Side-chain swaps in a minibinder against a thioesterase domain

The binder covered a patch near the N-terminus of a thioesterase domain-containing protein from the Terrabacteria group, made up of one face of a helix, the loop after it and an exposed strand. All structures and binding effects described here were computed, and none was measured.

Target sequence: MVAELDEKLARRAMKNVTAQAEMASLRITEAAPGRIAFAIDAPNTVANYHGSVHGGFLATLLEVAAGMVATTLDLNNVALTSAVNFIKRAPVGPLIVRGEVSHAGRSTIVSRCRVEAPDGKLLTEATFTLFVLPPEE

Starting binder, 93 residues: SKQKAFIDVELSFLEERGDSVLVKIRLTARDEKGKVIYRNSYYGYFASEKEILDFVKKIIKDAEKNNGLEVSEENYKEVLEKVRKKARDYFNQ

Structure prediction before any mutation:
């Protein structure tokens, strides 16, 4: 298996990753115009005592993915709205996050993003609408 | 049913951020004729030799399991020592 990983896009997409401890294990695995994937080990610190990752952290991962998608399109952006659906319990440990553009217009970017278990089972999905900002000077 | 594979791992140290560095890690597996049968790359921040080594061990194990590859103990140890040395040299600068 050979995954598509554009080095320049991956390096730029890492700018969307904060230096928080719970994000330290994030590894970009795919990067192409309008598409991103990364792996992360969700730590116990973002889960309840039953080992279920809380929804706020899952939503954070999905927003990061949406921002990365916009970055792969060279679009400065800010989140406008999202719809997040928590489909199945997400356990601590390995998770896969994917984002793909649905629409890129003059003012908005719409991306579909998802959190999967390592076997590809869908755990959480979201649609993000981002507002396009002027290029940074 | 497993396919014999010869692996190599390449590290590229790209950009520092505080106590960590952005590293590209590329795992390649080849058959006995040298044909690439598996290749994957990862970008992430690592703060130590240990973190890099632990991650490399994990991706090799995952590659073997998920792709039906069999990596010899000798090849595995050679790759880990190469990775350990390169990461140690970087973090000791």

In the starting model, the binder's third strand ran along the target's strand, with a backbone hydrogen bond between binder Tyr43 and target Ile28. Its first two strands faced the target's helix, around Glu7, Arg11 and Met14. Each variant was built on the template, meaning the best design up to that point, and compared with it.

Computationally, the binder carrying Leu22Asn bound less favorably than the template. Leu22, on the binder's second strand, had rested against target Arg11 and Met14. The variant could not be placed reliably on the target, so its new contacts were unknown. Asparagine is about the size of leucine but polar, and probably made a poor partner for methionine and the hydrocarbon stem of arginine.

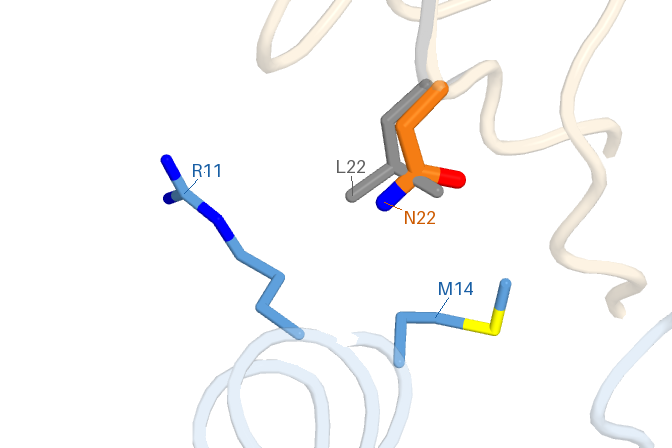
Leu22Asn laid onto the template's pose near target Arg11 and Met14, with the old side chain gray, the new one orange and target residues blue. Dashes in these pictures mark polar contacts in a single prediction; the discussion ignores those that don't recur across predictions.

Checked in silico, Ser41Asp looked like a downgrade. Ser41, on the binder's third strand, had touched target Leu5, and with aspartate no dependable arrangement emerged. A negative charge beside a leucine, close to the target's acidic Glu4, may have been hard to accommodate.

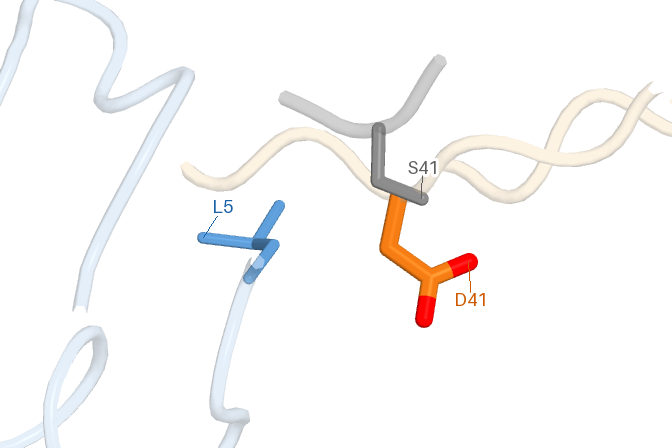
Ser41Asp beside target Leu5.

The predicted outcome of Phe55Ile was a less stable complex. Phe55, on the binder's first helix, had lain against target Arg27, while the isoleucine version had no well-defined binding position. An aromatic ring offers arginine a flat, electron-rich face, which a branched aliphatic side chain cannot supply.

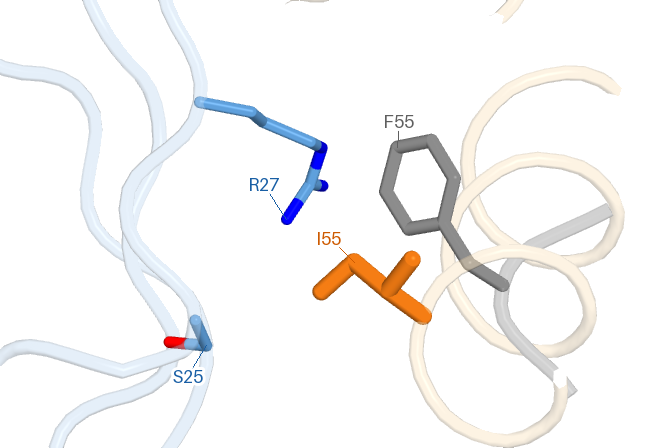
Phe55Ile with target Ser25 and Arg27.

Tyr45Ser, on the binder's third strand, was predicted to weaken binding. The tyrosine had covered target Met14 while its backbone hydrogen-bonded to target Arg27. The variant's placement was uncertain. Serine could in principle make the same backbone bond, so the missing ring was the likelier problem.

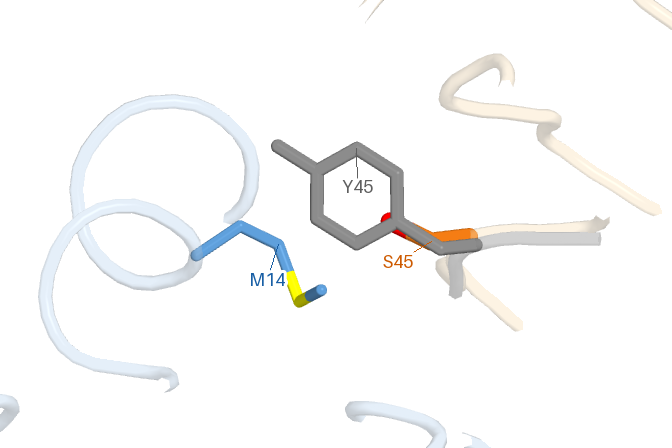
Tyr45Ser next to target Met14.

In silico, the Arg17Glu variant's affinity declined relative to the template. From the binder's first strand, Arg17 had reached the target's loop, hydrogen-bonding to the backbone of Val17 and touching Ala19. Glutamate gave no trustworthy complex, plausibly because it is shorter and cannot donate a hydrogen bond to a backbone carbonyl. The starting design remained the template.

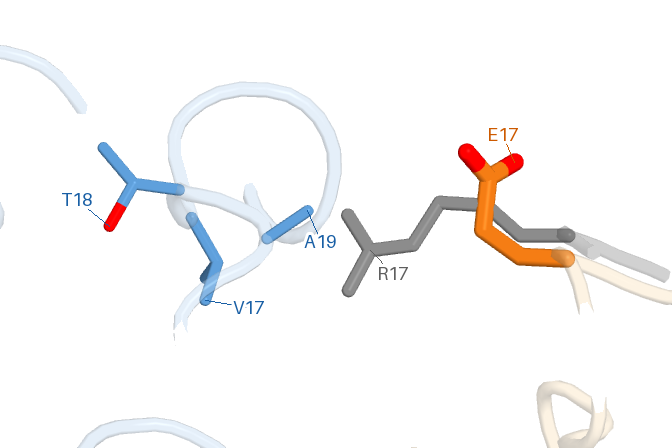
Arg17Glu beside target Val17, Thr18 and Ala19.

Adding Gly68Lys+Val79Ala was expected to make binding much tighter. Neither binder position, 68 in a loop or 79 in the second helix, held a steady target contact before or after, yet the interface shifted. Binder Leu14 gained contact with target Glu7, binder Asn40 hydrogen-bonded to the backbone of target Thr29, and binder Ser41 traded its contact with target Leu5 for a hydrogen bond to target Glu4. Binder Lys24 lost its packing and salt bridge with target Glu7. The swaps may have acted through the binder's fold, and neither could be credited alone. The pair became part of the template.

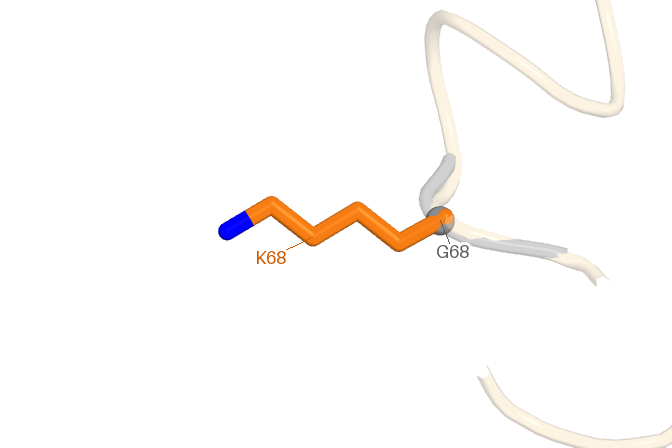
Gly68Lys, with the old binder laid onto the new pose and no target residue near enough to draw.

Computationally, the binder with Phe55Tyr bound far more favorably than the template. Tyrosine lay against target Arg27 just as phenylalanine had. Together with the isoleucine result, this suggested that the position needed an aromatic ring. The hydroxyl may have suited the polar surroundings, but no new bond accounted for the size of the gain. Tyr55 was carried forward.

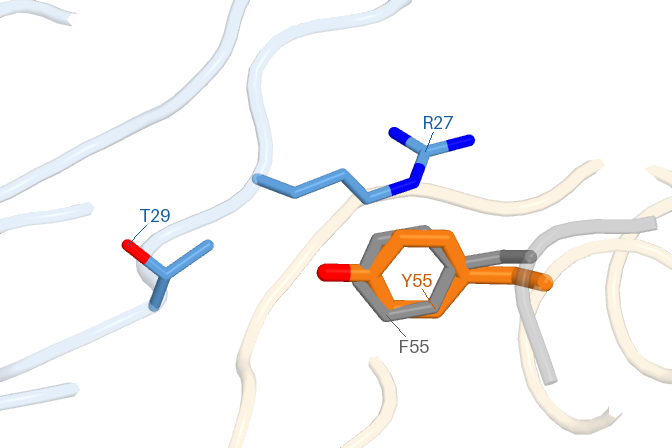
Phe55Tyr with target Arg27 and Thr29.

On a computational check, Arg17Trp looked like a major downgrade. The arginine had still been engaging target Val17 and Ala19, and the tryptophan version found no convincing position. Like glutamate, a bulky, rigid indole presumably could not reproduce arginine's long, flexible reach to the loop backbone.

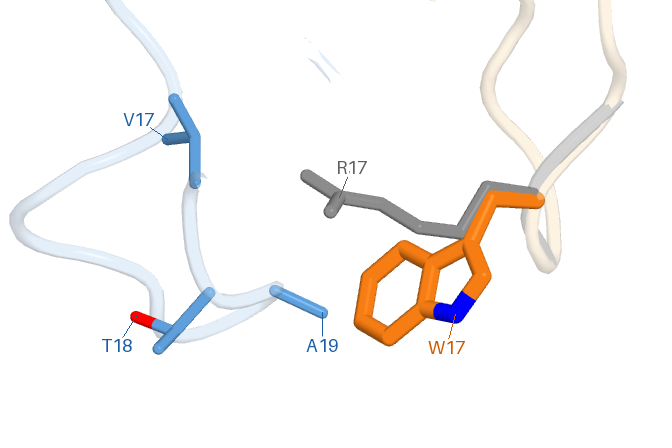
Arg17Trp laid onto the template's pose near target Val17, Thr18 and Ala19.

The modelled outcome of Lys58Ala was a strongly destabilized complex. Lys58, in the binder's first helix, had made no lasting contact with the target, yet with alanine the docking became unreliable. The contacts did not explain this result.

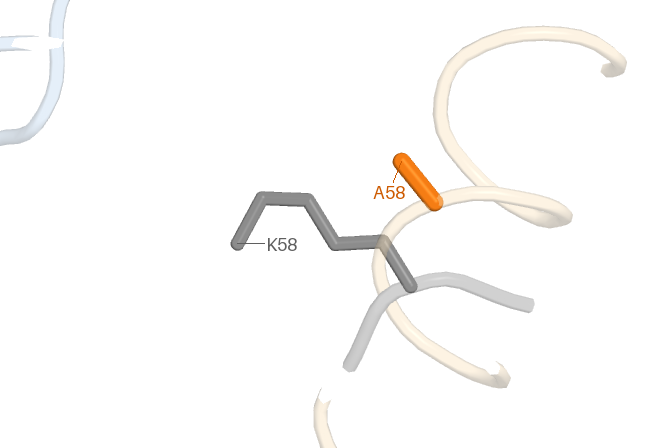
Lys58Ala, with no target residue close enough to be drawn.

Leu14Ile, on the binder's first strand, was predicted to weaken binding greatly. Leu14 had nestled against target Glu7 and Arg11, whereas the variant gave no dependable complex. Isoleucine is similarly hydrophobic but branches nearer the backbone, so the fit against those side chains probably depended on leucine's shape.

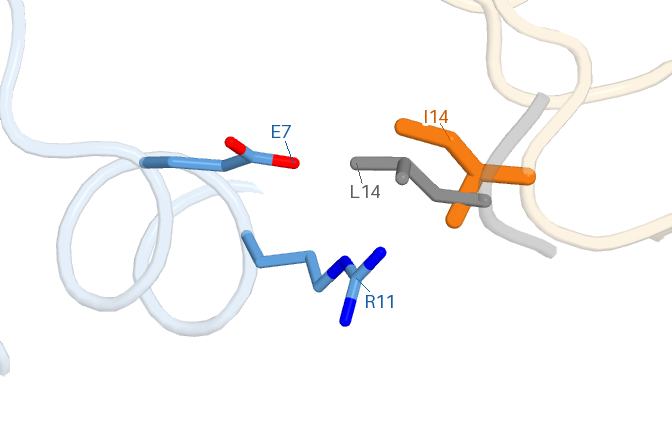
Leu14Ile against target Glu7 and Arg11.

In silico, the Arg26His variant's affinity fell far below the template's. Arg26, on the binder's second strand, had formed a salt bridge with target Glu4. The histidine version could not be positioned with any certainty. Being shorter and mostly uncharged at neutral pH, histidine was unlikely to maintain that pairing.

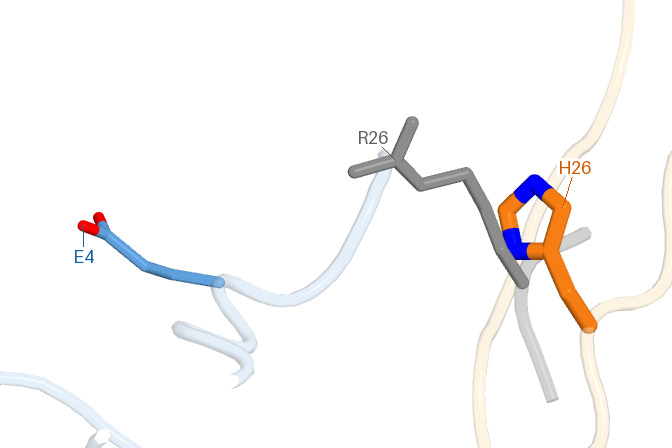
Arg26His near target Glu4.

Adding Phe46Trp+Glu51Ile was expected to make binding much weaker. Both binder residues had engaged target Arg27, Phe46 by contact from the third strand and Glu51 through a salt bridge from the first helix. No clear binding mode emerged for the variant. Isoleucine removed the countercharge and tryptophan may have crowded the site, but their effects could not be separated.

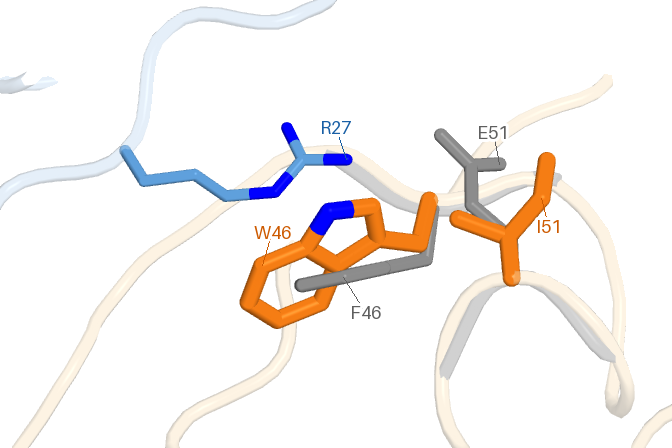
Phe46Trp+Glu51Ile laid onto the template's pose around target Arg27.

Computationally, the binder carrying Leu14Gln+Arg17His bound far less favorably than the template. Leu14 had touched target Glu7 and Arg11, and Arg17 had held the target's loop at Val17 and Ala19. The variant's placement was unresolved. Glutamine is polar and histidine lacks arginine's reach, so either or both could have been responsible.

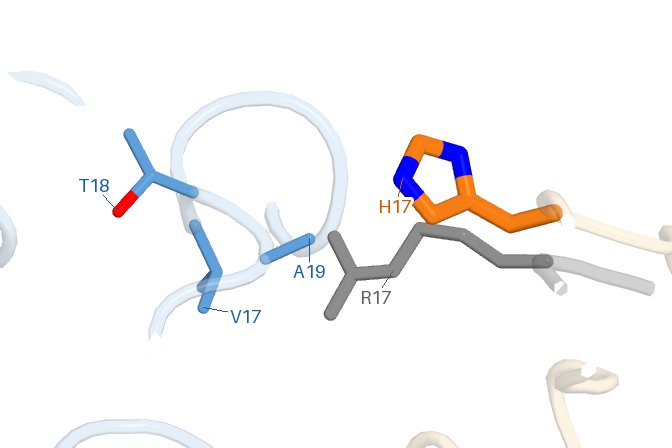
Arg17His with target Val17, Thr18 and Ala19.

Checked in silico, Phe46Leu looked like a large step down. The phenylalanine had flanked target Arg27, and leucine yielded no credible arrangement. Hydrophobicity alone apparently was not enough. A ring of phenylalanine's size may have fitted best, although the earlier tryptophan had not been tested by itself.

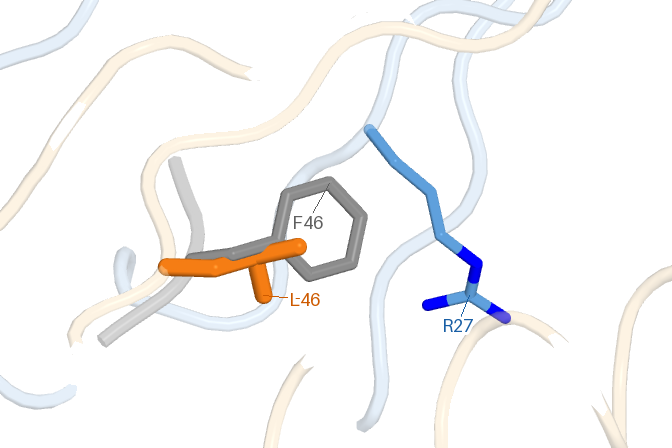
Phe46Leu beside target Arg27.

The predicted outcome of Glu16Lys was a more stable complex. Neither glutamate nor lysine at this position on the binder's first strand kept a steady contact with the target. The charge reversal may have helped through longer-range electrostatics or the binder's own structure, but the contacts offered no explanation. Lys16 joined the template.

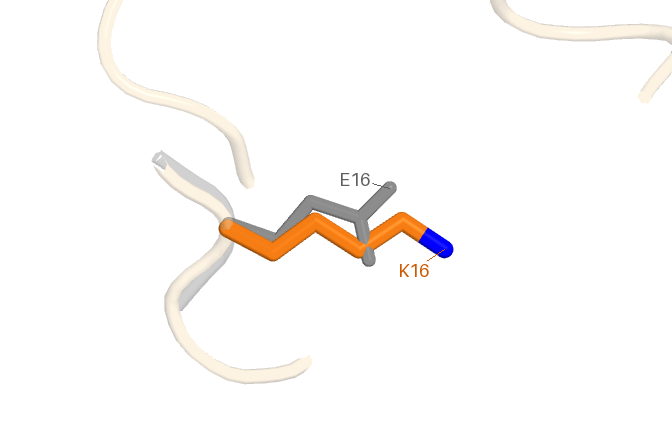
Glu16Lys, with no target residue within drawing range.

Leu14Gln+Gly44Glu was predicted to weaken binding sharply. In this template, Leu14 leaned on target Glu7, while Gly44, on the binder's third strand, only grazed target Met14, Leu26 and Arg27. The variant had no reliable placement. Glutamate may have forced bulk and charge into a tight space, but glutamine also removed the leucine, so the cause stayed ambiguous.

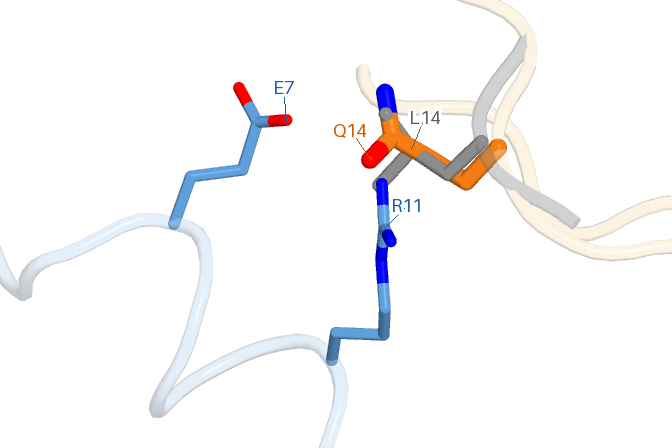
Leu14Gln laid onto the template's pose near target Glu7 and Arg11.

The best design overall carried Glu16Lys+Phe55Tyr+Gly68Lys+Val79Ala. It was predicted to bind far better than the starting design, with a confidently modelled interface in which binder Lys24 again formed a salt bridge with target Glu7.

Final binder sequence: SKQKAFIDVELSFLEKRGDSVLVKIRLTARDEKGKVIYRNSYYGYFASEKEILDYVKKIIKDAEKNNKLEVSEENYKEALEKVRKKARDYFNQ

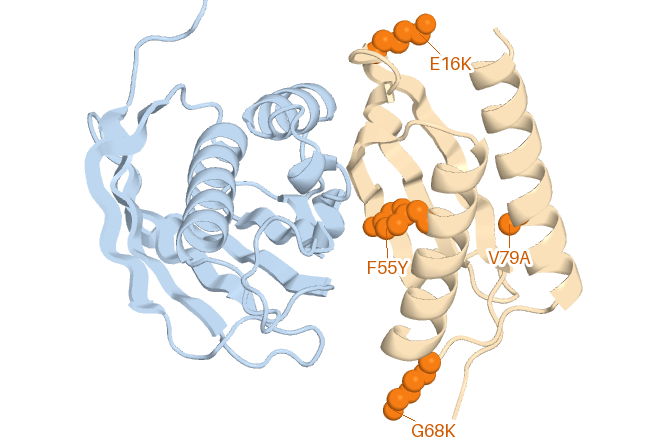
The whole final complex, with the target pale blue, the binder pale orange and side chains that differ from the start as orange spheres.

For this target, the predictions favored a binder strand paired with the exposed Arg27 to Thr29 stretch, through hydrogen bonds involving binder Asn40, Tyr43 and Tyr45. Around target Arg27, they favored phenylalanine at binder position 46 and an aromatic ring, preferably tyrosine, at 55, with Glu51 supplying a countercharge. The target's helix was best covered by binder Leu14, Leu22 and the rings of Tyr43 and Tyr45. The target's loop called for arginine at binder position 17, and target Glu4 for a small, neutral serine at 41 and arginine at 26, although that salt bridge was not among the final model's contacts.

The predictions argued against aliphatic replacements for the rings beside target Arg27, polar replacements for the binder residues covering target Met14, an acid at binder position 41, and even a modest change of shape at binder Leu14. Keeping binder Gly44 was the cautious choice, though it was never tested alone. Away from the interface, the models favored binder Lys16, Lys58 and the Lys68 and Ala79 pair, for reasons that direct contacts did not reveal.